The target was the Peptidase M48 domain-containing protein from Desulfuromonas sp.

Target sequence: MALILLLFVALGGCASPERTPYRVLHVPEHMIVVDPDFEGLGHYLPATPVRPAVIILRQLPNDDPLTWEIAGHEVGHLLHDVAGLPHPYE

Starting nanobody, numbered sequentially along the chain: QVQLVETGGGLVQAGGSLRLSCAASGNTFRIYIMGWYRQAPGKQRELVAAIFKGGVTYYADSVQGRFTISRDNAKNAVYLQMNSLTPEDTAVYFCNAEAVNVPNPPLDQEYWGQGTQVTVSS

A model of the two together, with the target as the first chain:
Amino acid sequence: MALILLLFVALGGCASPERTPYRVLHVPEHMIVVDPDFEGLGHYLPATPVRPAVIILRQLPNDDPLTWEIAGHEVGHLLHDVAGLPHPYE
Amino acid sequence: QVQLVETGGGLVQAGGSLRLSCAASGNTFRIYIMGWYRQAPGKQRELVAAIFKGGVTYYADSVQGRFTISRDNAKNAVYLQMNSLTPEDTAVYFCNAEAVNVPNPPLDQEYWGQGTQVTVSS
């Protein structure tokens, strides 16, 4: 009882997710590479001063929900870079 | 480490052709993207063409239909066939390679050659 209560309080168990502020983001030029033989399911290469960002996907999103999750993950990296937010590597 | 060596640059008349070659040596098996960039005096370096490990290509609009990038994975080499050259194509051309580390994206790496001069006379 007490341990569960302390964990609940410590984690802020009823706290709402942090709300993203309203912003208009301009997404610059980028490349999306569809490579069925890619070693991974997806990959993100950030933009450099001389090359736009590159998103690599093994396949475009289709009726398999996993393909949407993978594409969203890689697009999420691009959006975080555009917004100036840190993004996790996973 | 990867080392890139460009060859094939030179002087050519407008309307002519050149073929650039770039040989990669060293630890090359993680190279995923190879490409050609160019830099004219006083201008920023720009991507001209790229080829991905699976053979998919990208071309800048200014060279589409005139330039062809190709890759020989067995030789770890990339080539740029440049046709219908104009004086606006005059630049130092640089070979580039990008290695991808799928489990550890922070270990992704980029490599550059020293460049080869292409001069297109009127």
């Amino acid at each position: 009882m007490a341990l569960i209560l302390l964990l609940f309080v410590a984690l802020g168990g009823c706290a709402s997710p942090e709300r993203t502020p309203y912003r208009v983001l301009h997404v610059p030029e980028h490349m999306i590479v569809v490579d069925p033989d890619f070693e991974g399911l997806g990959h993100y290469l950030p933009a450099t001063p001389v090359r736009p960002a590159v998103i690599i996907l093994r396949q475009l999103p289709n009726d398999d929900p996993l393909t949407w999750e993978i594409a969203g993950h890689e697009v999420g990296h691009l959006l975080h870079d555009v917004a100036g937010l840190p993004h996790p590597y996973e | 480490q990867v080392q890139l060596v460009e060859t094939g640059g030179g002087l050519v008349q407008a309307g002519g052709s050149l073929r650039l070659s770039c040989a990669a040596s060293g630890n090359t098996f993680r190279i995923y993207i190879m490409g050609w960039y160019r830099q004219a005096p006083g201008k920023q370096r720009e991507l001209v063409a790229a080829i991905f490990k699976g053979g998919v290509t990208y071309y800048a609009d200014s060279v589409q239909g005139r330039f062809t990038i190709s890759r020989d994975n067995a030789k770890n080499a990339v080539y740029l066939q440049m046709n219908s050259l104009t004086p606006e194509d005059t630049a130092v051309y640089f070979c580039n390679a990008e290695a991808v580390n799928v489990p550890n994206p922070p270990l992704d790496q980029e490599y550059w050659g020293q460049g080869t001069q292409v001069t297109v006379s009127s």

All structures and binding outcomes described here were computed rather than measured.

The model suggested that the first candidate, E98Y, left affinity about where it was. In the binder's CDR3, E98 had formed a salt bridge with target R51. The tyrosine lay against target L45 instead, while binder V100 and D108 lost their packing there, so gains and losses may have cancelled. The starting design remained the incumbent.

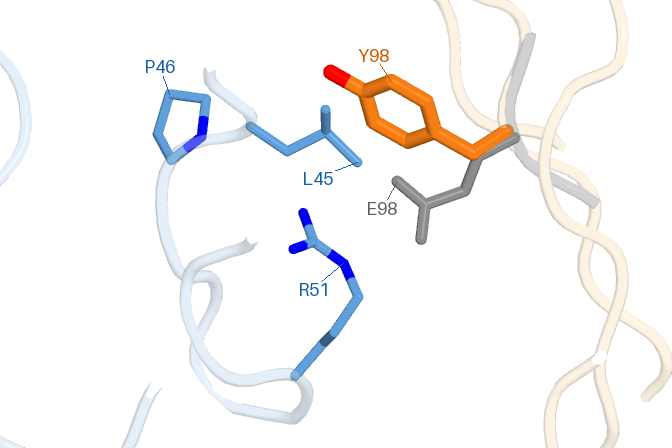
E98Y beside target L45, P46 and R51, with the old side chain in gray, the new one in orange and target residues in blue. In every panel, a dashed line is a polar contact in that particular model; only those that persist from model to model count as bonds in the text.

I33H+Y58K sharply reduced predicted target engagement. Binder I33, in CDR1, had only grazed target L45, while Y58, in CDR2, had rested on target M31. The candidate could not be placed reliably on the target. More polar side chains may have suited these hydrophobic neighbours poorly, but neither swap was tested alone.

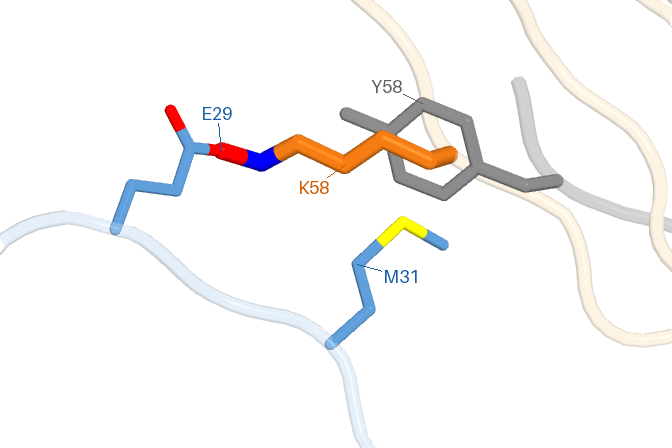
Y58K with target E29 and M31.

The R30T+P105S+E110H candidate was expected to bind less well than the incumbent. Binder P105 had lain against target H43, whereas serine found no lasting partner, and nearby V102 came away from target F38 and E39. T30 gave up a light touch on target E39, and H110 stayed peripheral. Losing the rigid proline may have loosened CDR3, though the other swaps could have contributed.

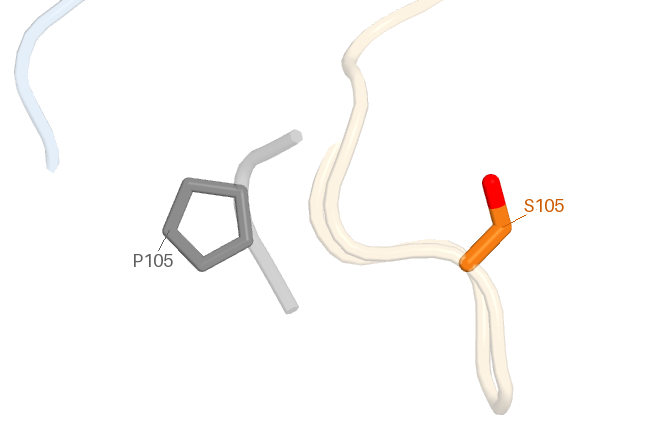
P105S, with the old binder laid onto the new pose.

As a result of V100F, predicted affinity was lost. This CDR3 valine had sat among target F38, H43 and L45. Phenylalanine kept those partners and also reached target I56, but binder V102 and P105 lost their own packing. The ring probably gained its reach by displacing the rest of the loop.

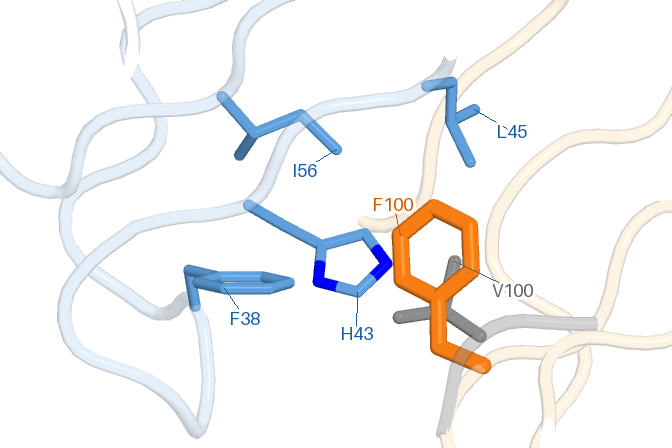
V100F among target F38, H43, L45 and I56.

With Y32M+P105W+P106Y, the modelled grip loosened greatly, and no dependable pose emerged. In CDR1, Y32 had hydrogen-bonded to target D35 while leaning on target F38 and I56. Methionine lacked the hydroxyl for that bond, and replacing both prolines with bulky aromatics may also have reshaped CDR3 near target H43.

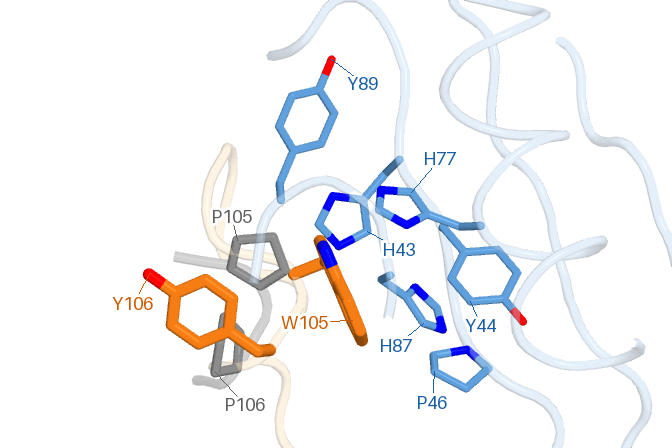
P105W+P106Y with target H43, Y44, P46, H77, H87 and Y89.

For V100L+P106A, the computed change in binding was an increase, and this candidate became the incumbent. Leucine met the same target residues as valine had, F38, H43 and L45, while binder position 106 made no lasting contact before or after. Leucine may have filled the patch more snugly, but the contacts did not explain the gain, and an effect of alanine on the loop remained possible.

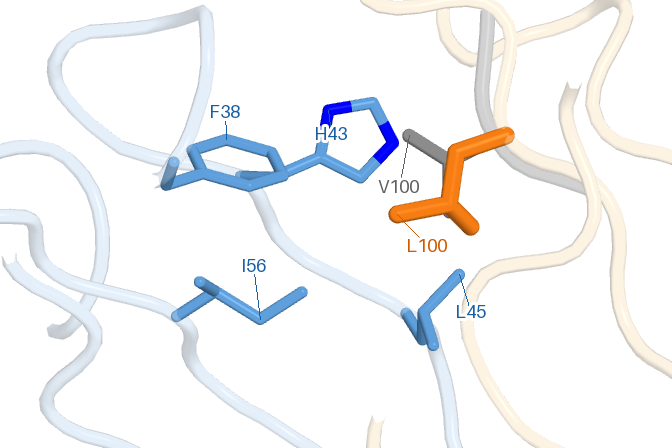
V100L among target F38, H43, L45 and I56.

The model suggested that L100G+N101D left affinity far lower than before, with no reliable pose. Glycine removed the side chain that had covered target F38, H43 and L45, and aspartate put a charge where binder N101 had merely brushed H43. Lost hydrophobic packing and a floppier loop were plausible causes, though the swaps were not separated.

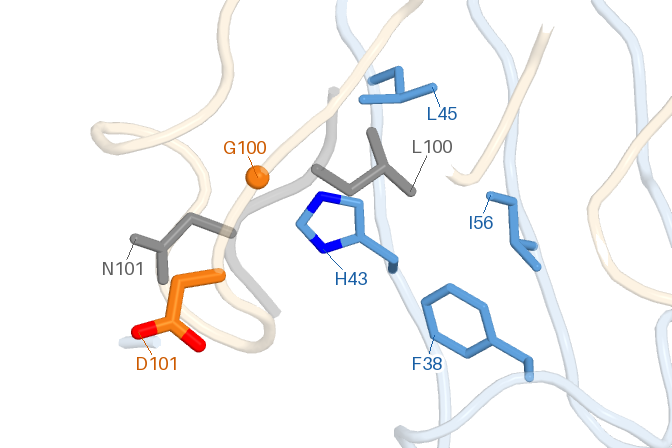
L100G+N101D near target F38, H43, L45 and I56.

Y58R+V102Q+D108P cut predicted engagement steeply. In the incumbent, Y58 had hydrogen-bonded to target E29 and rested on M31, V102 had lain against target F38 and E39, and D108 had hydrogen-bonded to target H43. All these sites changed together and the complex became uncertain, so no single swap could be blamed.

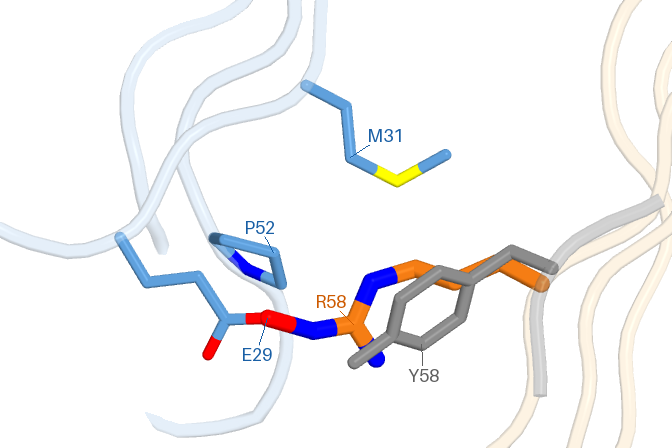
Y58R with target E29, M31 and P52.

The L100A candidate was predicted to be less able to bind. Alanine still touched target H43 but no longer reached F38 or L45, and a new contact between binder V102 and target G40 did not compensate. This isolated swap suggested that position 100 needed enough hydrophobic length to span the patch.

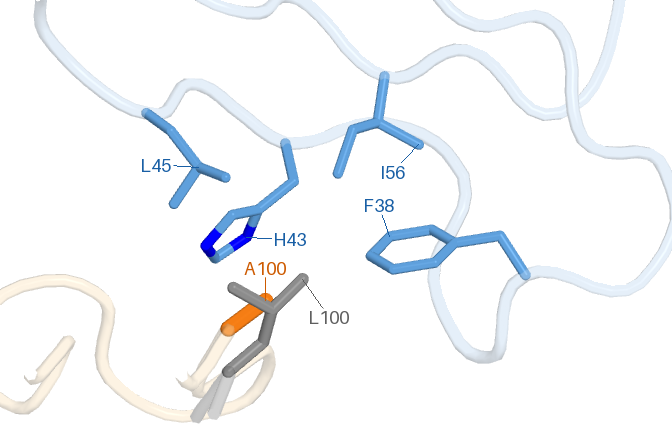
L100A among target F38, H43, L45 and I56.

As a result of Y32F, computed affinity fell. The ring stayed against target F38 and I56, but the hydrogen bond to target D35 disappeared with the hydroxyl. Binder P105 picked up a contact with target E90, which was apparently a poor substitute for that bond.

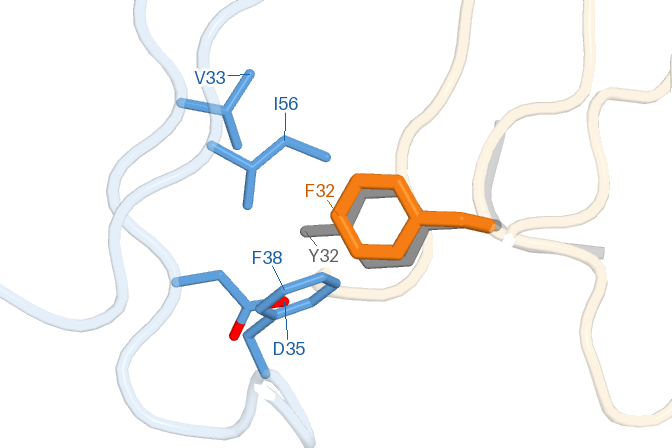
Y32F with target V33, D35, F38 and I56.

The predicted grip of F52Y+N101Y loosened markedly. Binder position 52, in CDR2, still lay on target V33, and position 101 still only skimmed target H43. Elsewhere, binder E98 lost its packing against target R51. A hydroxyl may have been unwelcome beside the hydrophobic V33, but these modest changes did not account for so large a drop.

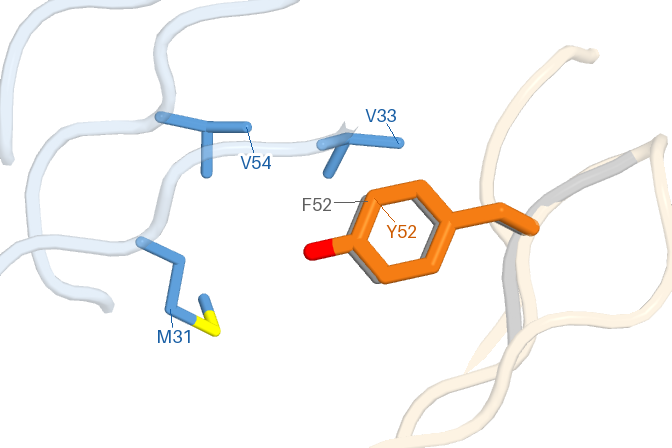
F52Y with target M31, V33 and V54.

For Y32E+F52M+L100F, the computed change in binding was a large decrease. E32 set a negative charge beside target D35, probably turning a hydrogen bond into repulsion. M52 moved from target V33 to F38 and I56, which F100 also touched. Binder V56 gained contact with target D35, but Y37 and E98 lost their packing on target R51, and V102 left target F38, suggesting a broad disturbance.

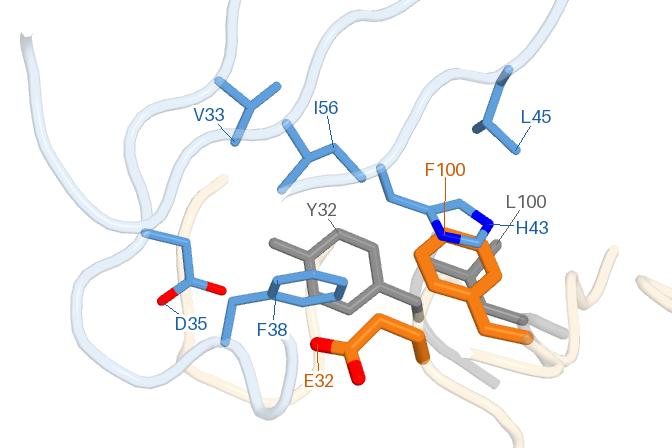
Y32E+L100F with target V33, D35, F38, H43, L45 and I56.

The model suggested that Y58L+V102L lowered affinity. L58 kept contact with target M31 but could not hydrogen-bond to E29. L102 extended to target H43, and binder F52 gained target M31 and V54, yet binder L100 lost target L45 and Y37 lost target R51. The added packing apparently did not repay what was given up.

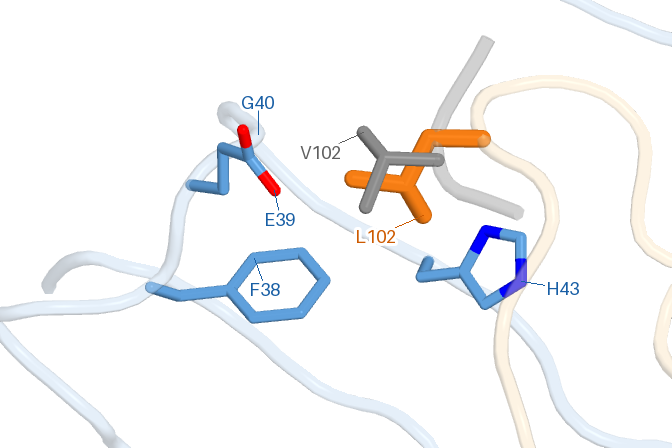
V102L with target F38, E39, G40 and H43.

P105D reduced predicted engagement relative to the incumbent. Aspartate lay against target H43 just as proline had, so the contacts offered no explanation. Proline may have mattered by restraining the CDR3 backbone, which would also fit the earlier candidates with serine or tryptophan there.

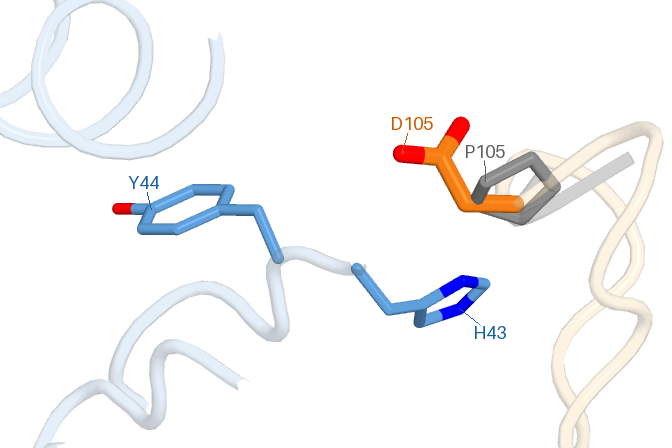
P105D beside target H43 and Y44.

The Y58G+E98D candidate was expected to bind less well. Glycine gave up both the hydrogen bond to target E29 and the packing on M31. The shorter D98 preserved the salt bridge with target R51 but no longer lay along its side chain. Either loss could have contributed.

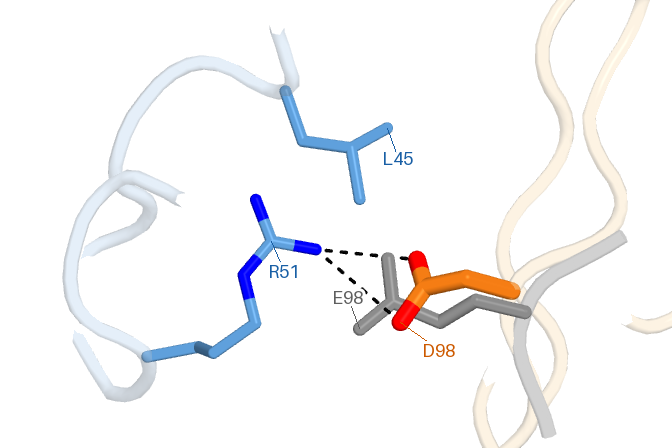
E98D with target L45 and R51.

As a result of I33F+L100K+D108E, much predicted affinity was lost, and the binder had no trustworthy placement. Lysine brought a charge to the position that had faced target F38 and L45. The other swaps added bulk near target L45 and lengthened the acid at the position bonded to target H43. Burying a charge would likely be costly, but crowding was also possible.

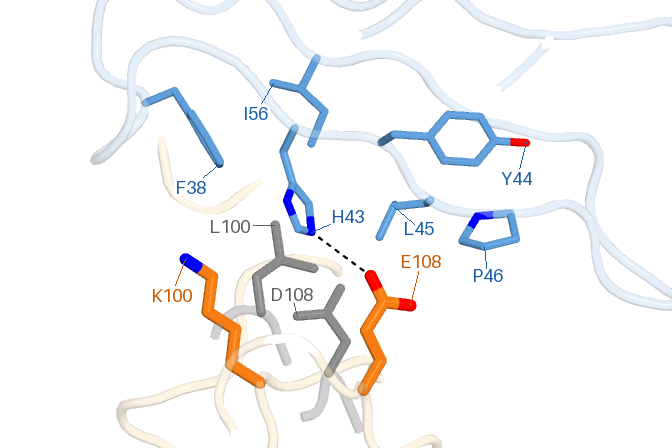
L100K+D108E with target F38, H43, Y44, L45, P46 and I56.

With K53G, the modelled grip tightened, and the candidate became the incumbent. This CDR2 lysine had no lasting target partner, and glycine only grazed target D35. So faint a contact hardly explained the gain. Removing the side chain may have let the loop bend or settle more comfortably.

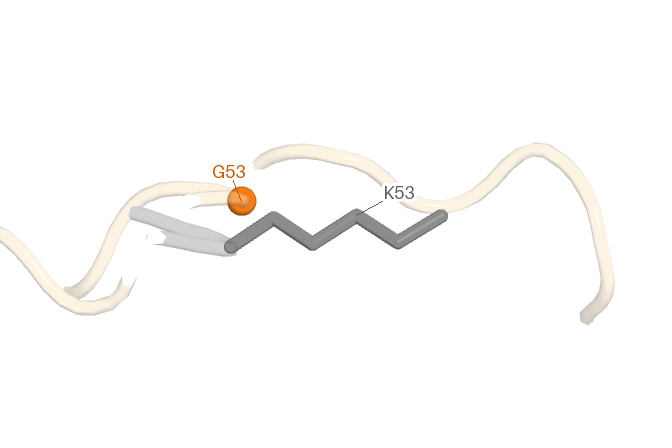
Close-up of K53G in the binder.

For F29S+G54R+V56I, the computed change in binding was an increase, and all three swaps passed into the incumbent. Binder V56 had made no steady contact, whereas the longer isoleucine reached V33 and D35 on a target strand. Neither S29 nor R54 of the binder engaged the target consistently. The new packing was a plausible cause, although no candidate isolated it.

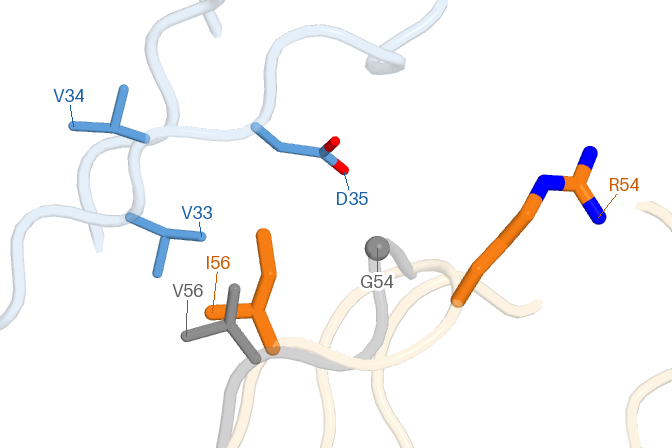
G54R+V56I with target V33, V34 and D35.

The model suggested that G53N left affinity far lower than before. Asparagine found no steady partner, binder F52 left target M31, and binder I56 came off target V33 and D35. New contacts from binder R54 to target D37 and from binder Y58 to target E29 did not make up for this. Since glycine outperformed both lysine and asparagine, CDR2 probably needed either the space or the backbone freedom it allowed.

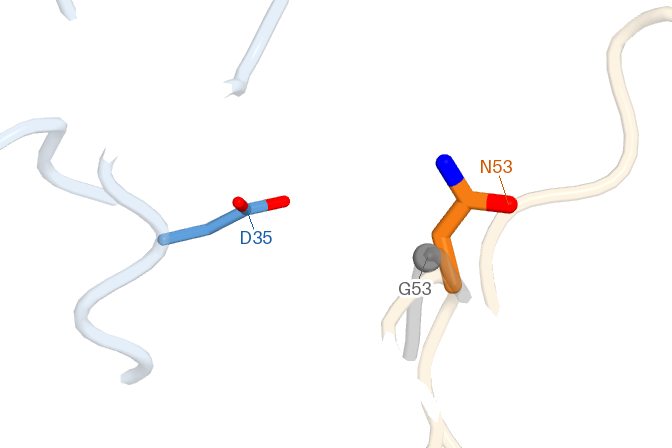
G53N near target D35.

The best design overall carried F29S+K53G+G54R+V56I+V100L+P106A. It was predicted to bind far better than the starting nanobody, with moderate confidence in the modelled interface.

Final sequence: QVQLVETGGGLVQAGGSLRLSCAASGNTSRIYIMGWYRQAPGKQRELVAAIFGRGITYYADSVQGRFTISRDNAKNAVYLQMNSLTPEDTAVYFCNAEALNVPNPALDQEYWGQGTQVTVSS

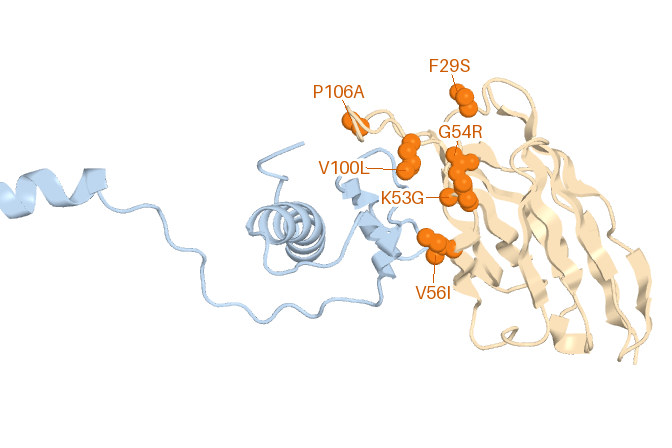
The whole final complex, with the target in pale blue, the binder in pale orange and side chains that differ from the start as orange spheres.

The predictions favored a binder that covered the target's F38, H43 and L45 patch with a medium-sized aliphatic side chain at position 100. Leucine suited it, while alanine seemed too short and phenylalanine too bulky. Binder V102, P105 and D108 supported this contact from the rest of CDR3. Position 32 called for tyrosine, with its ring on target F38 and I56 and its hydroxyl available to target D35.

Along the target's M31 to D35 strand, the favored CDR2 combined the hydrophobic side chains of F52, I56 and Y58 with glycine at 53. Framework Y37, R45 and W112 gathered around target V50. Binder R30 and E98 formed salt bridges with target E39 and R51 respectively, although position 98 also tolerated tyrosine.

The predictions argued against removing the binder's Y32 hydroxyl, replacing P105, or putting lysine or asparagine at 53. Less certainly, because the evidence came from combined swaps, they also disfavored an acid facing target D35, a charge at binder position 100 and the loss of Y58.